The binder covers a largely hydrophobic surface on a bacterial methylase-associated X1 domain-containing protein: one face of a helix near the end of the chain, with neighbouring strands and loops. It approaches with its third and fourth helices and the loop between them.

Target sequence: MFLSALDGFVASHSDVTLKPLEVDLVGQLPPKLRVYLYNATYPPGGRGMGEHKIQLIVPGQARNERGNFNSSGGRIPLLVGYRPDIKVFVLWDAEMYPDFAYSRNVQVLPETIYEAFAQGLGRQIRRLGSGQAEVVIAAEARQLSDAILERQKETLKRLFGAQG

Starting binder: MLSREEIKKAIREIIKEAKKSPDPEDFAEGIVAALKEKFPGIKFSDKRLSRFKNILRRYIGNLSKDELFEMLYDFIESAKQ

All structures and binding effects here come from computation rather than experiment. Each step makes two mutations in the binder and is compared with the current lead, the best design so far.

Q: Is predicted binding tighter or looser after I55L+A79V?

A: Tighter, and this becomes the current lead. In the binder's third helix, Leu55 rests against the target's Leu159 and Phe160, as Ile55 did. Position 79, in the fourth helix, makes no lasting contact either way. Leucine's shape may suit this greasy patch better, but the contacts do not reveal which mutation helps.

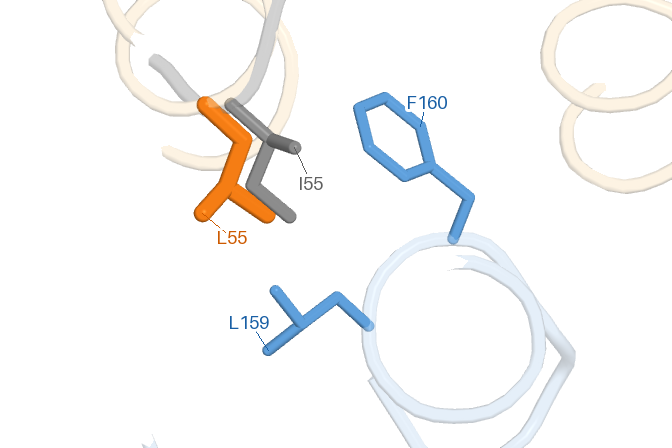
I55L beside the target's Leu159 and Phe160, with the old side chain gray, the new one orange and target residues blue. The close-ups each come from a single predicted structure, whose polar contacts are dashed; the text follows the consensus of the predictions, so the two can differ.

Q: Would you expect D74E+F75I to improve, impair or maintain binding?

A: It likely impairs it, so the pair is dropped. Both fourth-helix positions only graze the target around Phe160, before and after. Elsewhere, the binder's Tyr59 loses its packing against target Glu95, and its Asn62 loses target Pro30. The cost may therefore be indirect, through a change in how the binder sits.

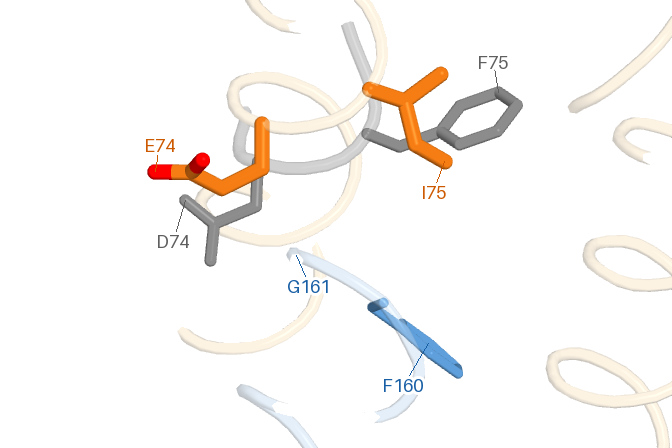
D74E+F75I near the target's Phe160 and Gly161.

Q: Does predicted binding rise after N62S+E67T?

A: No, it falls steeply, and the variant cannot be placed reliably. In the current lead, the binder's loop residue Asn62 nestles against target Pro30, Pro31 and Ile76 and hydrogen-bonds to the backbone of Lys32 and Gly74. Binder Glu67, in the fourth helix, hydrogen-bonds to target Gln152. The shorter serine and threonine probably cannot reach these partners.

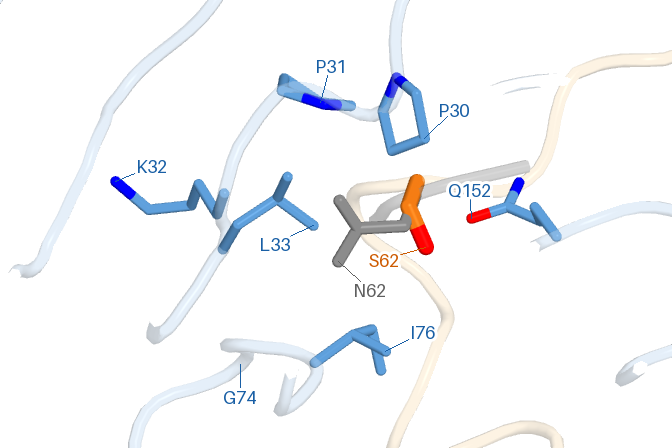
N62S overlaid on the earlier pose, near the target's Pro30, Pro31, Lys32, Gly74 and Ile76.

Q: Tighter or looser in the model after R48Y+Y59V?

A: Much looser, with no dependable binding position. Both sites lie in the binder's third helix. Arg48 has no lasting contact to lose, whereas Tyr59 lies against the target's Ile76, Glu95, Leu156 and Leu159 and hydrogen-bonds to Glu95. Valine has neither the broad ring nor the hydroxyl, making Y59V the likelier cause.

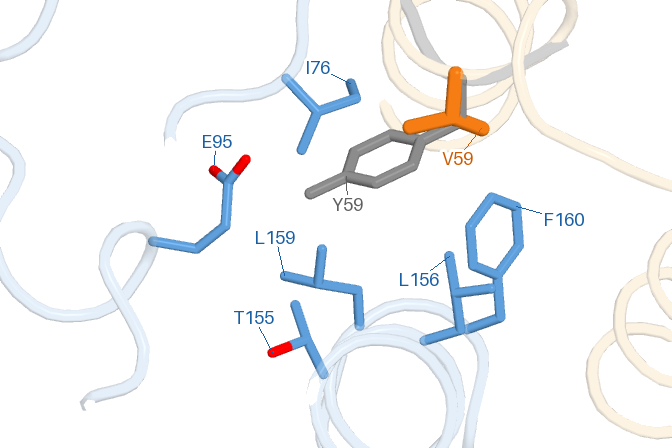
Y59V overlaid on the earlier pose, near the target's Ile76, Glu95, Leu156 and Leu159.

Q: Is R51L+R58K expected to improve, impair or maintain binding?

A: It likely impairs it. In the binder's third helix, Arg51 hydrogen-bonds to the backbone of target Leu159, a bond that leucine's side chain cannot make. Lys58 keeps the salt bridge Arg58 had with target Glu95 and adds contact with Ile76. The lost hydrogen bond is the more plausible explanation, and the current lead stays.

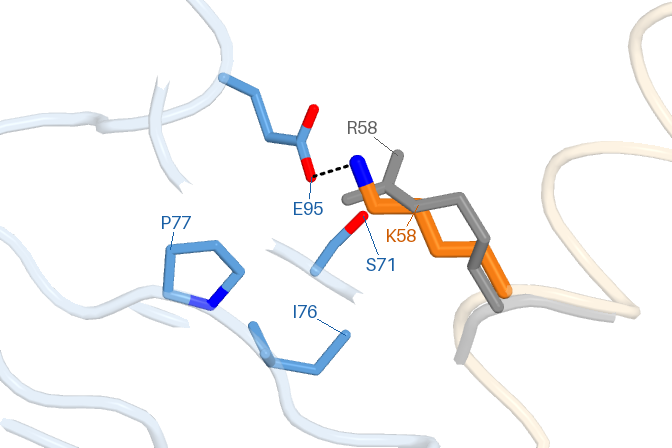
R58K beside the target's Ile76 and Glu95.

Q: Does modelled binding rise after N62S+L63E?

A: No, it drops sharply, and no trustworthy pose emerges. Serine again replaces the binder's well-connected Asn62. Next to it in the loop, Leu63, which leans on target Leu156, becomes a charged glutamate, a poor partner for a hydrocarbon side chain. Either mutation could be enough.

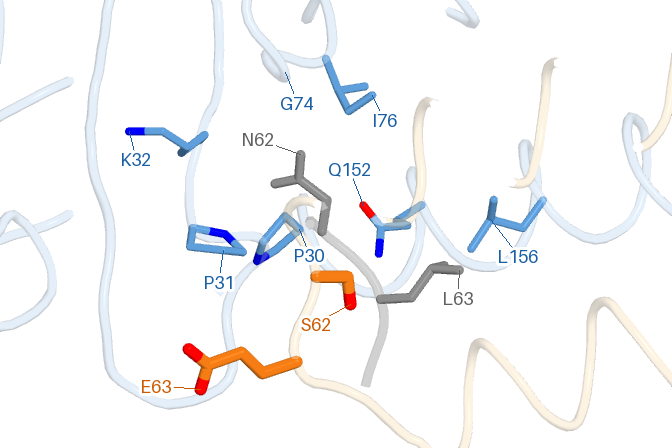
N62S+L63E overlaid on the earlier pose, near the target's Pro31, Lys32, Gly74, Gln152 and Leu156.

Q: Is binding predicted to be tighter or looser after L55M+D74L?

A: Neither, really, so the current lead stands. The binder's Met55 covers target Leu159 and Phe160 just as leucine does, suggesting that this site accepts several hydrophobic shapes. Binder Leu74 meets target Lys157, where aspartate only brushed Phe160 and Gly161, but the pair brings no net gain.

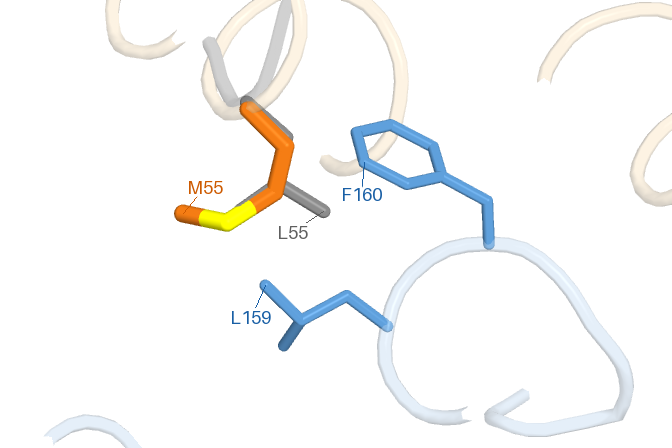
L55M beside the target's Leu159 and Phe160.

Q: Should we expect F52A+M71L to improve, impair or maintain binding?

A: It likely impairs it. The binder's Ala52, in the third helix, still touches target Phe160, though with far less surface than phenylalanine. Leu71, in the fourth, keeps methionine's contact with Phe160 and adds target Leu156. Binder Arg48, Leu56 and Phe75 also reach Phe160, but Tyr59 loses packing on target Glu95 and Leu159, and Glu67 loses its hydrogen bond to target Gln152. The new contacts apparently do not repay those losses.

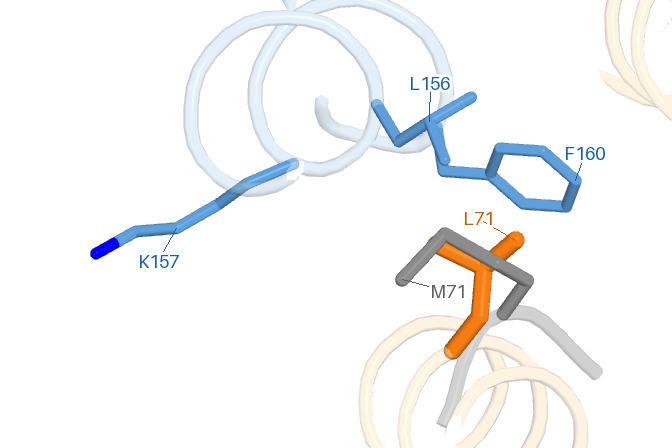
M71L near the target's Leu156, Lys157 and Phe160.

Q: Does computed binding rise after L63I+M71G?

A: Yes, it rises, and both mutations are carried forward. The binder's Ile63 keeps leucine's contact with target Leu156. Gly71 hardly reaches target Phe160, which methionine lay against, while binder Leu56 now meets that ring. Removing bulk may let the surfaces settle together, although glycine usually costs a helix some stability and neither mutation is tested alone.

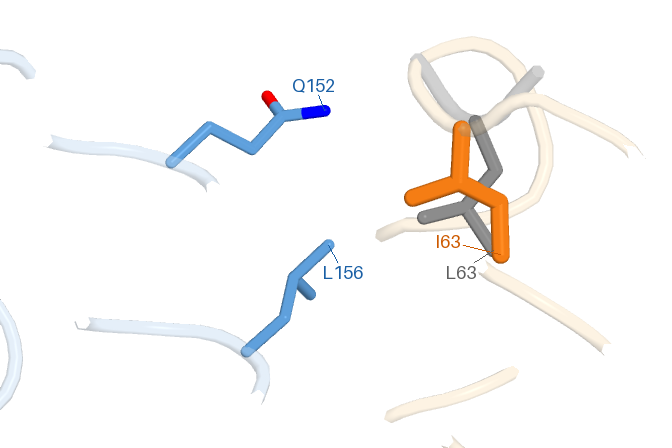
L63I beside the target's Gln152 and Leu156.

Q: Tighter or looser predicted binding after R58F+S78A?

A: Far looser, and the model finds no convincing placement. Phenylalanine cannot replace the salt bridge from binder Arg58 to target Glu95, and it may leave that acid without a counter-charge. In the binder's fourth helix, Ser78 sits against target Gly161 and Ala162, and alanine removes only its hydroxyl. The lost charge looks more serious.

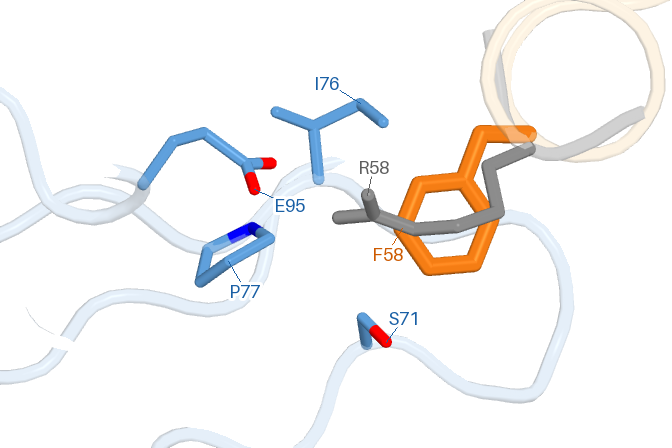
R58F overlaid on the earlier pose, near the target's Ser71, Ile76, Pro77 and Glu95.

Q: Is N62M+S78K predicted to improve, impair or maintain binding?

A: It likely impairs it badly, and the binder shifts. Its Met62 keeps only target Pro30 from asparagine's many partners, and its Lys78 loses serine's contacts. Binder Arg58 picks up target Ser71, Gly74 and Arg75, while binder Phe52, Leu55 and Leu56 all leave target Phe160. Without the loop's hydrogen bonds, the hydrophobic face may slip out of register, though the long lysine could contribute.

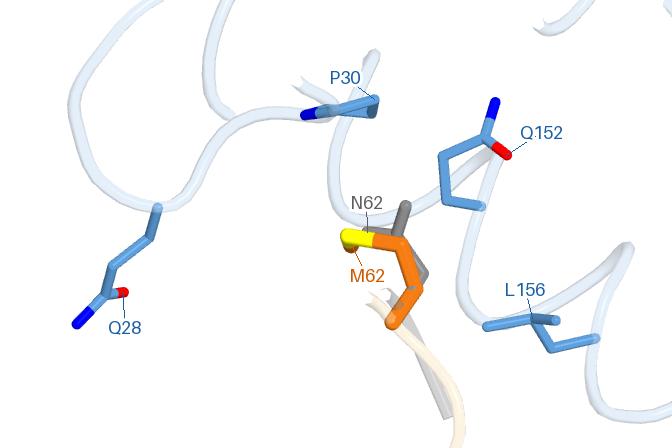
N62M near the target's Pro30, Gln152 and Leu156, with the old binder laid onto the new pose.

Q: Does predicted binding rise after F52W+E67L?

A: No, it falls a long way, leaving the pose uncertain. In the current lead, binder Phe52 meets target Phe160, and binder Glu67 touches target Leu156 while hydrogen-bonding to Gln152. Tryptophan may be too large for the first site, and leucine cannot supply the hydrogen bond at the second. Their effects cannot be separated here.

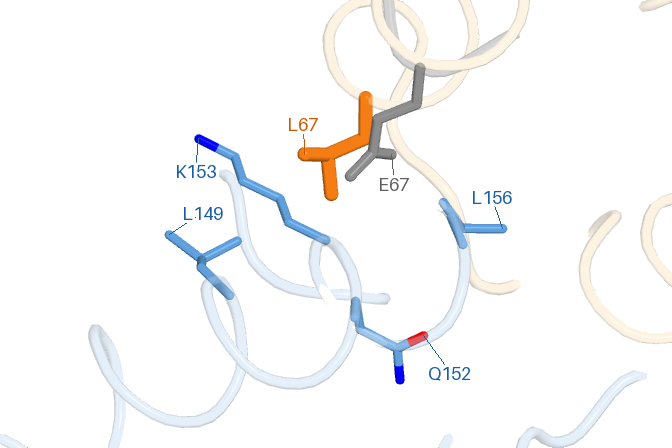
E67L near the target's Leu149, Gln152, Lys153 and Leu156.

Q: Is modelled binding tighter or looser after R58A+Y59H?

A: Much looser, with no reliable pose. These binder neighbours both hold target Glu95, one by a salt bridge and the other by a hydrogen bond. Alanine removes the charge. Histidine keeps a ring, but it is shorter and more polar than tyrosine and probably fits less well against target Ile76, Leu156 and Leu159.

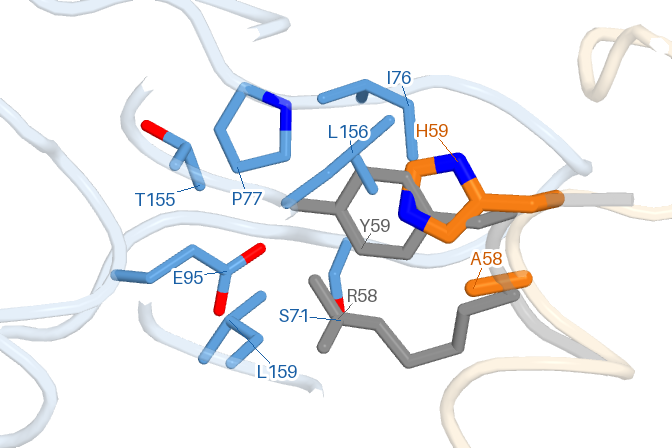
R58A+Y59H overlaid on the earlier pose, near the target's Ile76, Glu95, Leu156 and Leu159.

Q: Would you expect F52Y+N62M to improve, impair or maintain binding?

A: It likely impairs it severely, and the binder moves. Its Tyr52 only skims target Phe160. Its Met62 touches target Pro30, Ile76 and Gln152 but makes none of asparagine's hydrogen bonds. Binder Arg58 gains target Ser71, Gly74 and Ile76, while binder Glu67 and Ser78 lose their hold. Greasy contact seems a poor substitute for hydrogen bonds that fix the loop's position.

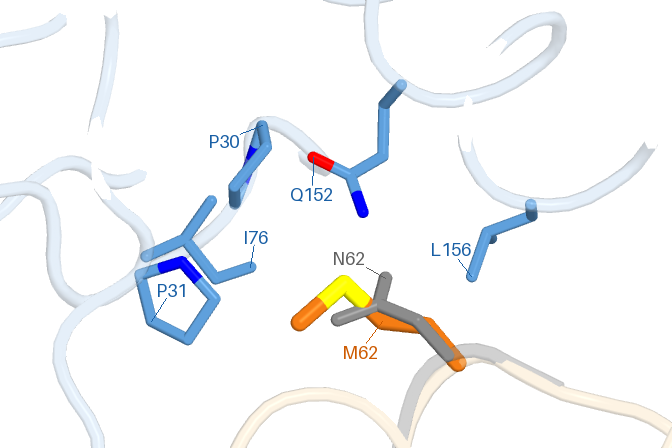
N62M near the target's Pro30, Ile76 and Gln152, with the old binder laid onto the new pose.

Q: Does computed binding rise after R58K+I63L?

A: No, it stays about flat, and the current lead is kept. Binder Lys58 preserves the salt bridge to target Glu95 and adds Ile76, while binder Leu63 meets target Leu156 as isoleucine does. Unless the two effects cancel, this points to R51L as the harmful partner in R51L+R58K, and to M71G as the helpful one in L63I+M71G.

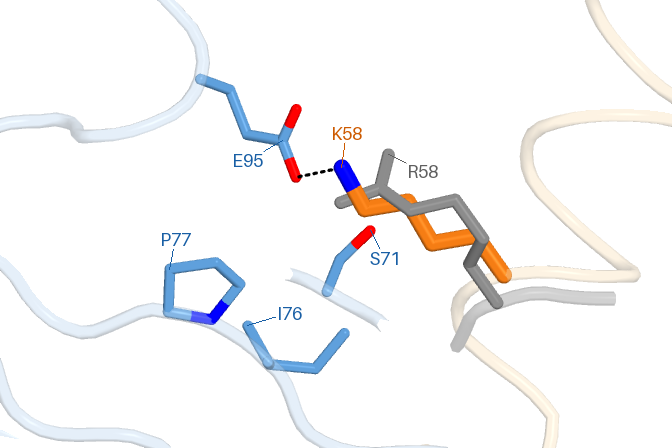
R58K near the target's Ser71, Ile76, Pro77 and Glu95.

Q: Tighter or looser in the model after Y59S+G71W?

A: Far looser, and the binder lands in a different pose. Its Ser59 has none of tyrosine's contacts and merely brushes target Ala118. Its Trp71 meets target Tyr114 and Phe117, where glycine was close to Phe160. Losing one ring and inserting another where there was no side chain probably spoils the original fit.

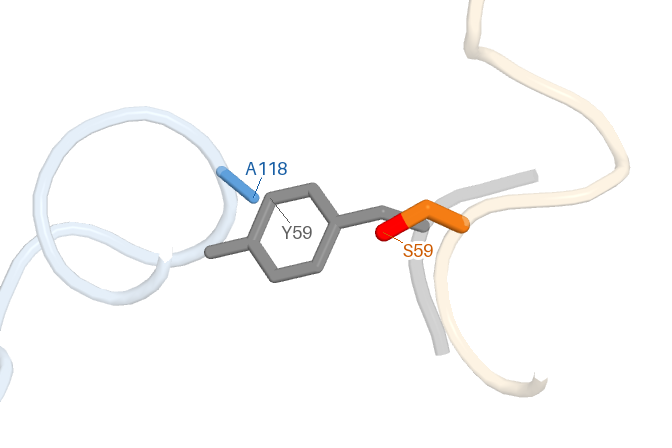
Y59S near the target's Ala118, with the old binder laid onto the new pose.

Q: Is L56V+S78A expected to improve, impair or maintain binding?

A: It likely improves it, and this becomes the current lead. In the binder's third helix, Val56 keeps leucine's contact with target Phe160. Binder Ala78 retains target Gly161 but loses Ala162. The contacts do not explain the gain, though alanine favors helices more than serine does. Its acceptance here suggests that R58F caused the loss in R58F+S78A.

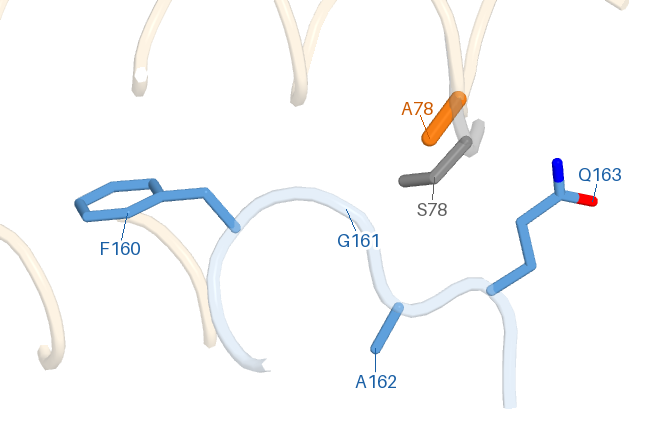
S78A near the target's Phe160, Gly161, Ala162 and Gln163.

Q: Does predicted binding rise after M1S+N62M?

A: No, it falls heavily, and the binder has no dependable placement. Its Met1, at the tip of the chain, has no lasting target contact, so N62M is the probable cause. Methionine cannot reproduce asparagine's hydrogen bonds to the target backbone at Lys32 and Gly74.

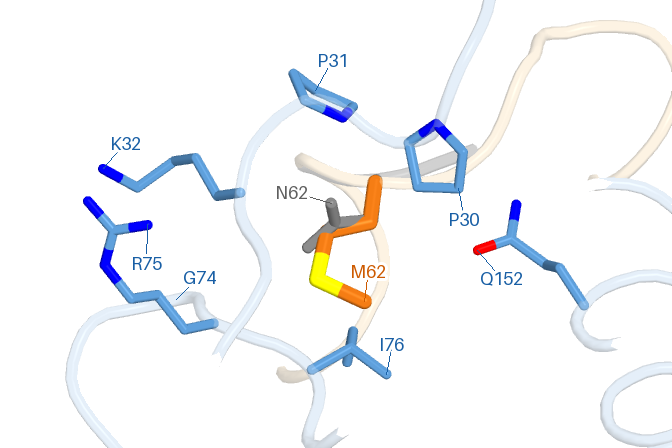
N62M overlaid on the earlier pose, near the target's Pro30, Pro31, Lys32, Gly74 and Ile76.

The best design overall carries I55L+L56V+L63I+M71G+S78A+A79V. It is predicted to bind far better than the starting binder, with a confidently modelled interface.

Final binder: MLSREEIKKAIREIIKEAKKSPDPEDFAEGIVAALKEKFPGIKFSDKRLSRFKNLVRRYIGNISKDELFEGLYDFIEAVKQ

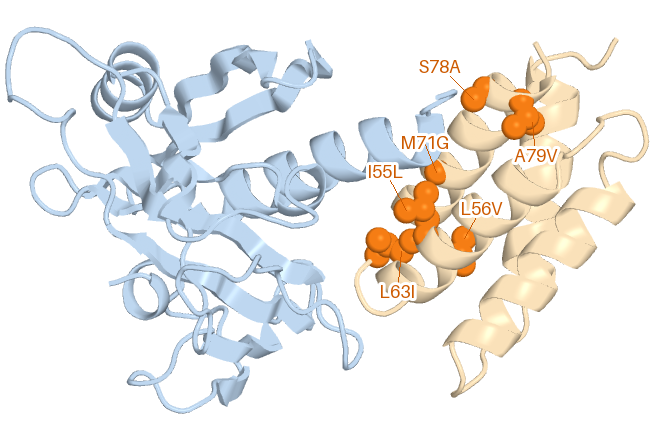
The whole final complex, with the target pale blue, the binder pale orange and side chains that differ from the start as orange spheres.

For this target, the predictions favor a hydrophobic face held in place by a few polar contacts. The binder should keep Asn62 to hydrogen-bond with the target backbone at Lys32 and Gly74, and Tyr59 to span the target's Ile76, Leu156 and Leu159 while bonding to Glu95. Binder position 58 wants arginine or lysine for that same acid. Binder Arg51 and Glu67 appear worth keeping for their hydrogen bonds to the target's Leu159 backbone and Gln152, respectively.

Around target Phe160, the predictions favor binder Phe52, leucine or methionine at 55, valine at 56, and small residues at 71 and 78. Leucine or isoleucine at binder position 63 suits target Leu156. They argue against replacing Asn62, shrinking Tyr59 or removing the charge at 58, and more tentatively against a charge at 63 or extra bulk at 52, 71 and 78. Because the mutations come in pairs, each single-position preference remains an inference.